# Substitutions in a minibinder against a Dyella LprI-like protein

The surface covered by this binder was formed mainly by two stretches of the target, a lysozyme inhibitor LprI-like N-terminal domain-containing protein from unclassified Dyella. In one, a loop led into a helix bearing alanine, phenylalanine and isoleucine. The other, largely helical, mixed tyrosine and aliphatic side chains with charged ones. All structures and outcomes described here were predicted by a model, and none was measured in an experiment.

Target sequence: MDARRSEKATVTPRESAPQERPRITAFIAIAAGLTTERAAQDGRLNTTYKALLGKLQGEAKDDLVIAERARLDFHNKSDSLESALYGDGRVADLEVTQNEVFRLCERANTLERYLSIANDL

Starting binder, 83 residues: LSPRERLKIALILLLRFIRAAKRLGLQSADDVFELIDLFEEIMGDAAPPEVDEAERRLEEDPELAEEIFEEIERLVEEAIRRV

Co-folded model of the target and the binder:
């Protein structure tokens, strides 16, 4: 008999001793870490974008807005493609999240390079 | 995608997760029980009987966790090849 299955089947949170609660496992730790990093990279991207908007004027500023709209569209469409390709399931969802984080991080890095140049104007 | 192609993709992604957990040192007995659950969710009735045997060995001796982790990794690799 699988002891994990028995414990889960018999228990509500209120009835359990504290040690019968699920422990943090590898999936839970990795998923939580990715969620935290996604929020951090999204925040960094948006902060950098706003700073770059403040440095640019005229056509350059307009082109930045157009580029960011295209980037967001690509990001959202990439999520849709990956969900269709990877299918349903916890591990598939984790992979989609990892790729979201990677795209946000790479874009934030790129915007920081642009901002460094713009700061020298 | 066919059911066979979806199964193969799920197993490839599981292997990526296994290797990430290994790099982070997340190989406790609880981690291995979770890995077994993930593998069985993907494989269903097609799961190799060695998975149930590994689970029983882990229940009897949790100190085998790292050894059993690597056995499951190999079983996932073998499953990928057979799909």
């Amino acid at each position: 008999m699988d002891a994990r299955r028995s414990e889960k089947a018999t228990v509500t949170p209120r009835e359990s001793a504290p040690q019968e609660r699920p422990r943090i496992t590898a999936f839970i730790a990795i998923a939580a870490g990715l969620t935290t990093e996604r929020a951090a990279q999204d925040g960094r991207l948006n902060t950098t974008y706003k700073a770059l908007l403040g440095k640019l004027q005229g056509e350059a500023k307009d082109d930045l807005v157009i580029a960011e709209r295209a980037r967001l569209d690509f990001h959202n469409k990439s999520d849709s493609l990956e969900s269709a390709l990877y299918g349903d399931g916890r591990v598939a969802d984790l992979e989609v999240t990892q790729n979201e984080v990677f795209r946000l991080c790479e874009r934030a890095n790129t915007l920081e390079r642009y901002l460094s140049i713009a700061n020298d104007l | 995608l066919s059911p066979r192609e979806r199964l193969k993709i799920a197993l490839i992604l599981l292997l990526r997760f296994i290797r990430a957990a290994k790099r982070l040192g997340l190989q406790s007995a609880d981690d291995v029980f979770e890995l077994i659950d993930l593998f069985e969710e993907i494989m269903g009735d097609a799961a190799p009987p060695e998975v149930d045997e590994a689970e029983r060995r882990l229940e009897e001796d949790p100190e085998l966790a790292e050894e059993i982790f690597e056995e499951i990794e190999r079983l996932v690799e073998e499953a990928i090849r057979r799909v």

Binder helix 1 lay against target residues including I30, Y86 and E95, while helix 2 met target T25, F27, R90 and V91. Each design was built on and compared with the reference, the best binder up to that point, initially the starting sequence.

## L13->W + L26->I

This pair of substitutions gave a large predicted loss in binding. In the reference, binder L13 on helix 1 nestled against target Y86, A92 and E95, and binder L26, in a loop, touched target A26 and I30. The variant could not be placed reliably on the target. Tryptophan may have been too bulky, but its effect could not be separated from that of the isoleucine.

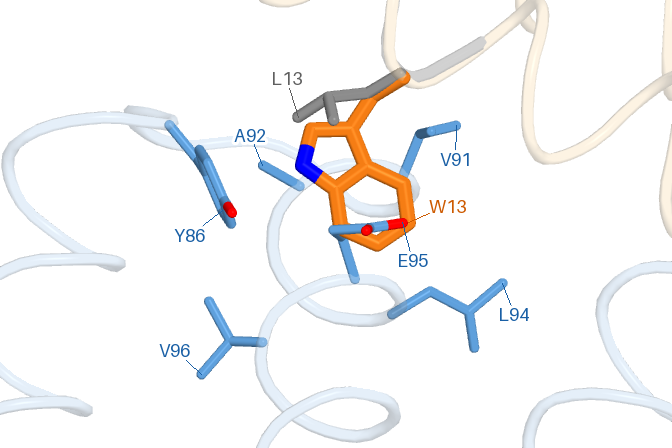
L13->W overlaid on the reference pose near target Y86, A92 and E95, with the old side chain gray, the new one orange and target residues blue. The close-ups each come from a single predicted structure, whose polar contacts are dashed; a bond that most other predictions lack is treated as absent in the text.

## L13->K

With lysine at position 13, the design was predicted to bind much more weakly, and no dependable binding mode emerged. Although lysine might in principle pair with target E95, the leucine had also covered target Y86 and A92. Both designs at this position were consistent with a site suited to a medium-sized hydrophobic side chain.

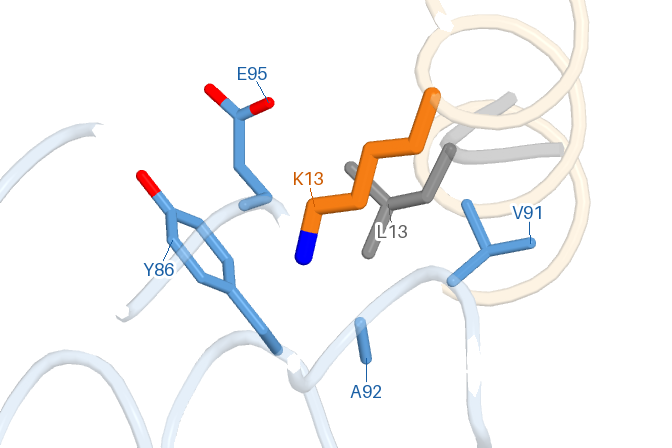
L13->K with target Y86, V91, A92 and E95.

## I9->F + E59->Y

A predicted loss followed these two aromatic substitutions. Binder I9 on helix 1 had rested against target Y86, whereas F9 only grazed target L85, and binder R16 lost its packing against target E95. Position 59, on binder helix 3, made no lasting target contact with either side chain. Position 9 was therefore the likelier cause, though this substitution was not tested alone.

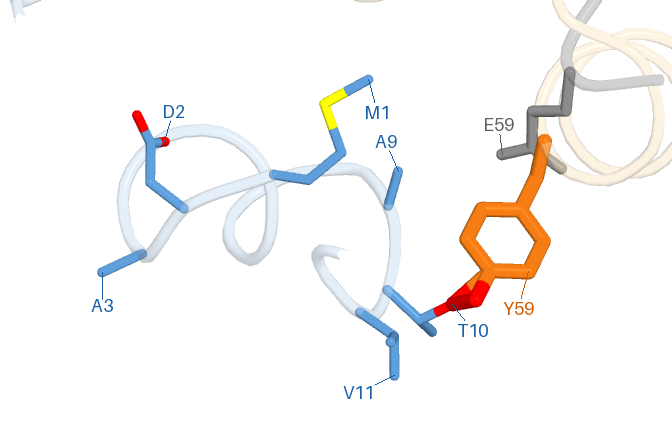
E59->Y with target residues including M1, D2, A3 and V11.

## R6->Y + I9->W

Changing these two helix 1 residues led to much weaker predicted binding. Binder R6 had formed a hydrogen bond to the backbone of target A84, close to where binder I9 met target Y86. The new complex was too uncertain for its contacts to be read. Two rigid rings may have fitted poorly where a flexible hydrogen-bond donor and a compact aliphatic group had been.

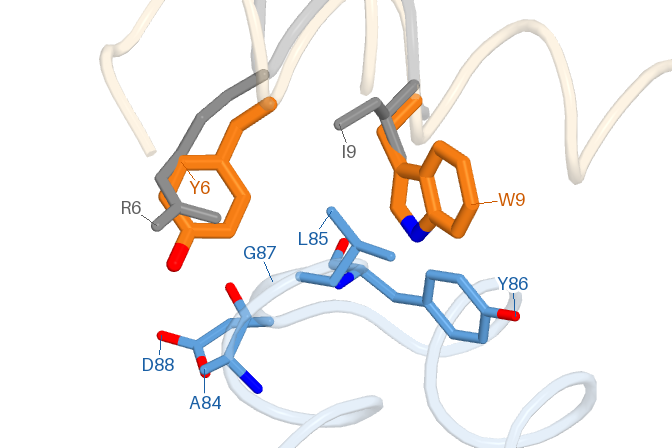
R6->Y + I9->W overlaid on the reference pose beside target A84, L85 and Y86.

## R6->Y + E59->M

The predicted loss for this combination was large, and the binder had no well-defined placement. Since binder E59 had made no stable target contact, the simplest inference was that tyrosine could not replace binder R6 at the backbone of target A84. A contribution from the methionine could not be excluded.

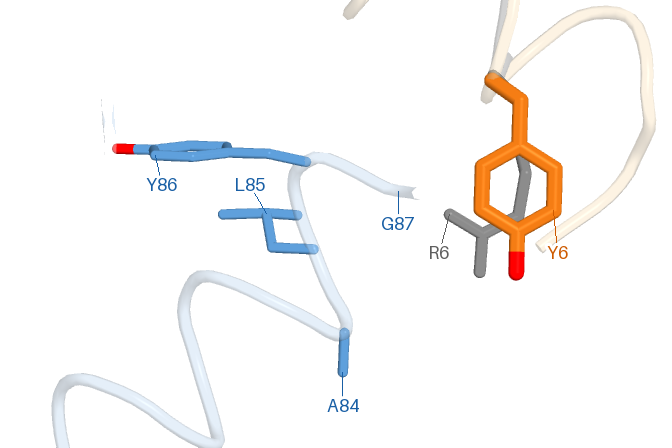
R6->Y overlaid on the reference pose near target A84, L85, Y86 and G87.

## E34->Y

Tyrosine at position 34, on helix 2, was predicted to weaken binding. Binder E34 had lain against target T25 and F27 and formed hydrogen bonds to T25 and to the backbone of target A26 and F27. Those two residues begin a helix, where exposed amide groups suit a carboxylate. Y34 kept the packing but traded these bonds for one to target R90. The binder shifted, and its R16 and L26 lost their packing against target E95 and I30, respectively.

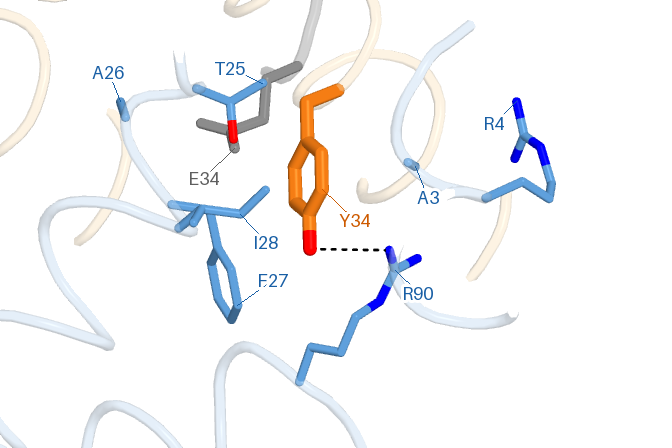
E34->Y with target T25, A26, F27 and R90.

## E34->D

Shortening the glutamate to aspartate produced a predicted loss. Binder D34 still touched target T25 and formed a salt bridge with target R90, but the original hydrogen bonds and the contact with target F27 disappeared. Charge alone was apparently insufficient, as an acid shorter by one methylene seemed unable to reach the start of the target helix.

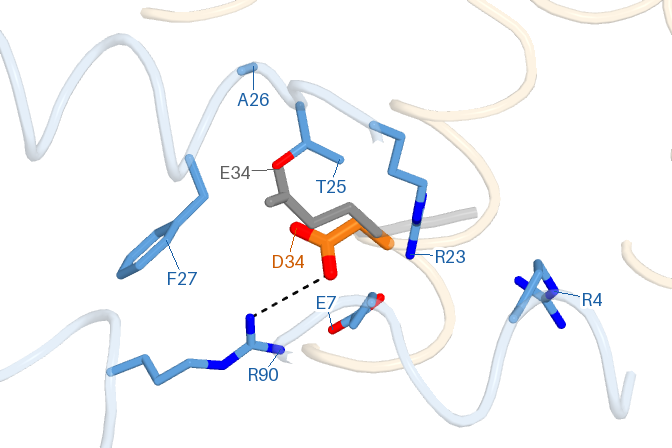
E34->D with target R23, T25, A26, F27 and R90.

## E34->V

The valine design was predicted to bind far more weakly than the reference. Binder V34, whose side chain cannot form hydrogen bonds, retained only the contact with target T25. The binder moved, and its L26 left target I30. Lacking both reach and a polar group may explain why valine fared worse than tyrosine or aspartate.

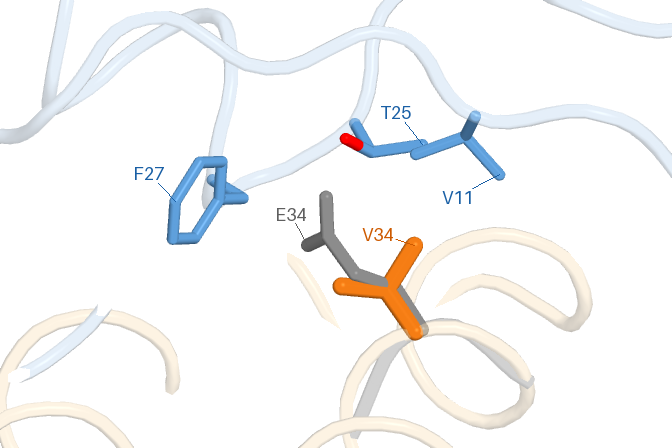
E34->V near target V11, T25 and F27, with the reference binder overlaid on the new pose.

## L38->A + E40->R

Together, these helix 2 substitutions caused a large predicted loss. Binder L38 had covered target V91, and binder E40 had formed a salt bridge with target R5. No reliable arrangement was found for the variant. Alanine offers less hydrophobic surface and arginine could repel target R5, so either change or both might have been responsible.

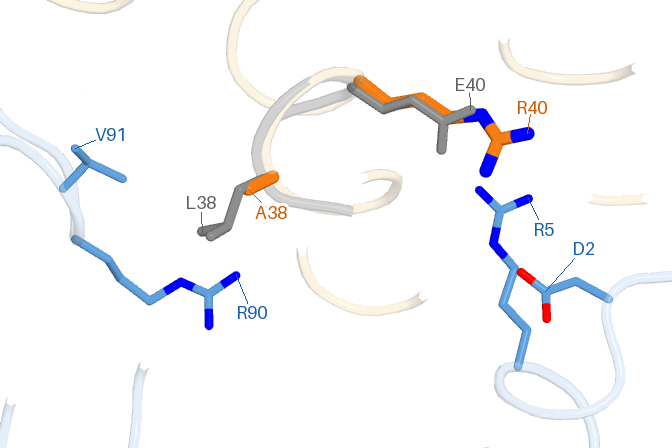
L38->A + E40->R overlaid on the reference pose with target D2, R5, R90 and V91.

## I9->N

Predicted binding fell sharply with asparagine at position 9. The contact with target Y86 gave way to a glancing one with target L85, and the binder changed position. Binder R6 lost its hydrogen bond to target A84, and binder R16 its packing against target E95. Taken with the aromatic variants, this suggested that a compact nonpolar residue here helped to seat helix 1.

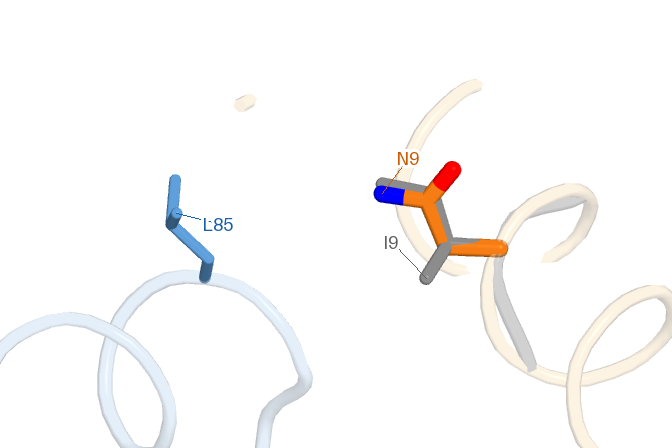
I9->N beside target L85, with the reference binder overlaid on the new pose.

## A21->Y + E40->D

This design was predicted to bind much more weakly. Binder A21 on helix 1 had only brushed target A26 and I30. Y21 pressed against A26, but in the shifted complex binder F17 lost that same partner and binder L24 lost target I30. Meanwhile, binder D40 did not maintain the salt bridge to target R5. The ring may have displaced its neighbors, although the shorter acid could also have contributed.

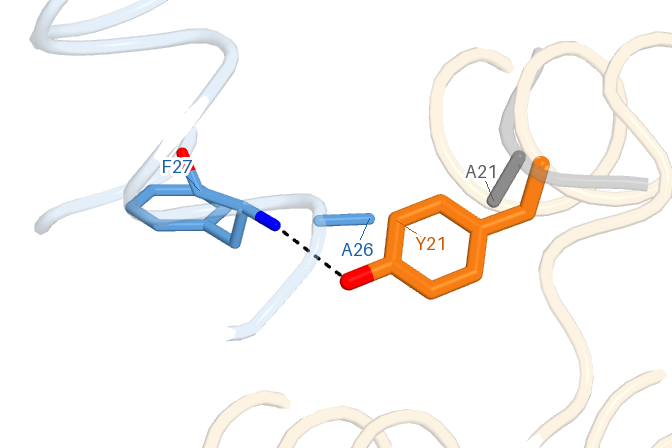
A21->Y near target A26 and F27, with the reference binder overlaid on the new pose.

## E34->Q

Replacing the acid with its amide brought a predicted loss. Binder Q34 preserved the packing against target T25 and F27 and the hydrogen bonds to both, but lacked the bond to the backbone of target A26. All four replacements at this position thus pointed to a need for both the length and the carboxylate of glutamate.

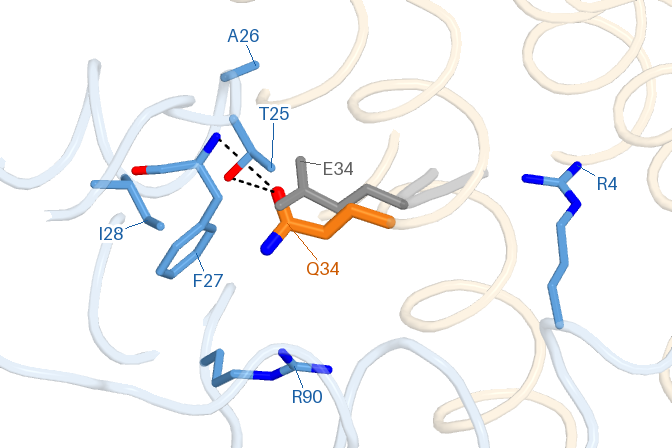
E34->Q with target T25, A26, F27 and R90.

## F33->Y + D61->N

These substitutions yielded a predicted gain, and both were carried into the new reference. Binder F33 on helix 2 had made no persistent target contact, whereas Y33 lay against target R5. Binder L38 also gained a contact with target R90. Position 61, in a binder loop, had no steady partner before or after. A more polar ring may have suited the arginine, but neither substitution was isolated, so the gain belonged to the pair.

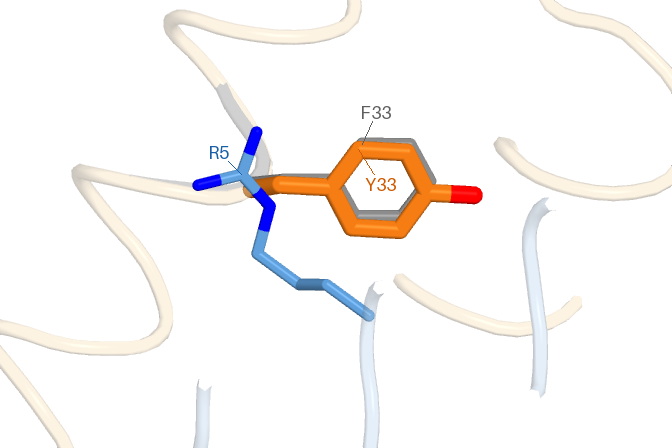
F33->Y beside target R5, with the earlier binder overlaid on the new pose.

## D31->S

With serine at position 31 on helix 2, the design was predicted to bind more tightly and became the reference. Binder S31 kept the aspartate's hydrogen bond to the backbone of target A26, though it no longer packed against that residue. Binder L26 now reached target A29, while binder L38 lost its contact with target R90. A smaller, neutral side chain may have let the adjacent binder loop settle closer while avoiding the cost of burying a charge.

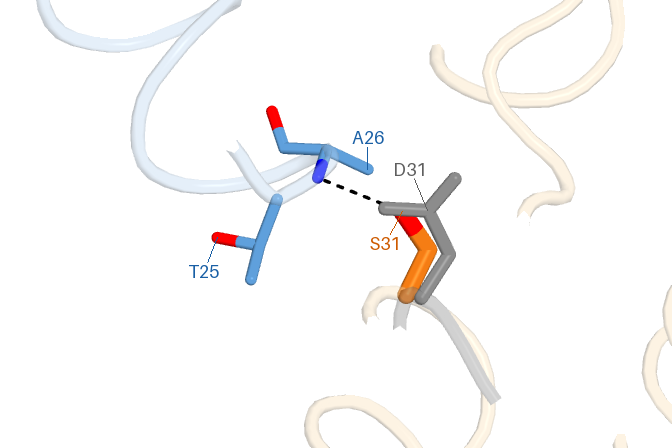
D31->S with target T25 and A26.

## L1->I

Predicted binding was essentially unchanged by isoleucine at the binder's N terminus, and the substitution was not kept. Binder I1 made fuller contact with target L85 than leucine had, while binder D30 lost its packing against target R23. The two changes may have offset each other, or both may have mattered little.

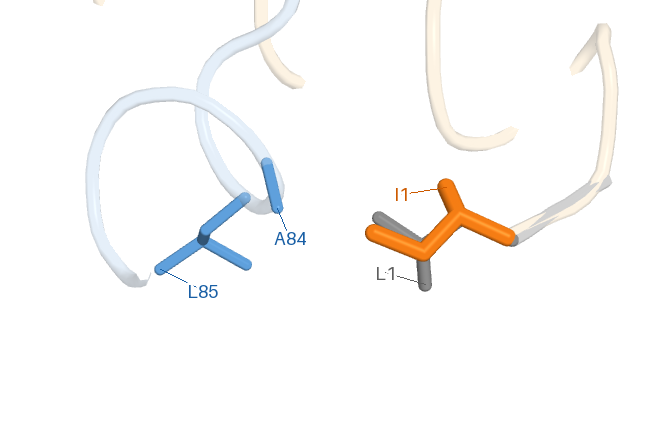
L1->I with target A84 and L85.

## F17->N

Asparagine at position 17 on helix 1 resulted in a large predicted loss. Binder F17 had bridged both stretches of the target surface, touching A26, F27, I30 and L94, of which N17 reached only F27. Binder L13 and L14 picked up contacts with target V91, but packing was lost between binder L13 and target A92, binder R16 and target E95, and binder L24 and target I30. A small polar amide probably could not fill this hydrophobic site.

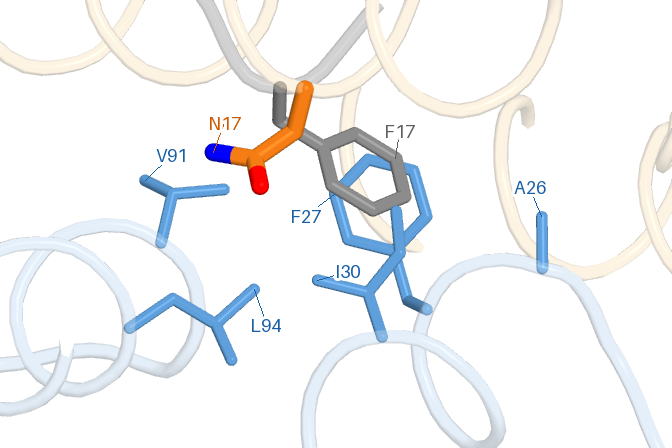
F17->N with target A26, F27, I30, V91 and L94.

## The final design: D31->S + F33->Y + D61->N

The best design carried these three substitutions and was predicted to bind much more tightly than the starting binder, with a confidently modelled interface.

Final sequence: LSPRERLKIALILLLRFIRAAKRLGLQSADSVYELIDLFEEIMGDAAPPEVDEAERRLEENPELAEEIFEEIERLVEEAIRRV

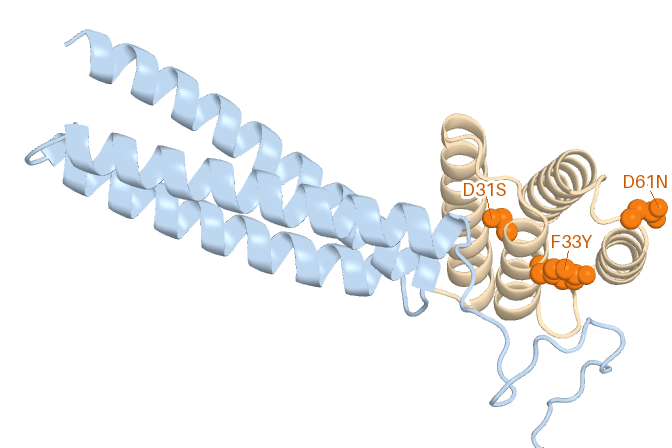
The whole final complex, with the target pale blue, the binder pale orange and the side chains of D31->S + F33->Y + D61->N as orange spheres.

## What the predictions favored against this target

The predictions favored a hydrophobic center, with binder F17 spanning target A26, F27, I30 and L94, and binder L13 against target Y86 and A92. Binder L24 and L26 extended this cover around target I30, and binder L38 covered target V91. Isoleucine fared best among the residues tried at binder position 9, although it was not a steady contact in the final complex.

At the start of the target helix, the preferred binder residues were glutamate at 34, bonding to target T25 and the backbone of A26 and F27, and a small, neutral serine at 31. Further polar links joined binder R6 to the backbone of target A84, binder R16 to target E95, and binder E41 to target R90. Binder Y33 and N61 were favored as a pair.

The predictions argued against polar side chains at binder positions 9, 13 and 17, and against every replacement tried for E34. Aromatic rings at 6, 9, 13 and 21, alanine at 38 and changes at 40 also accompanied predicted losses, but only in paired substitutions, so their individual costs remained uncertain.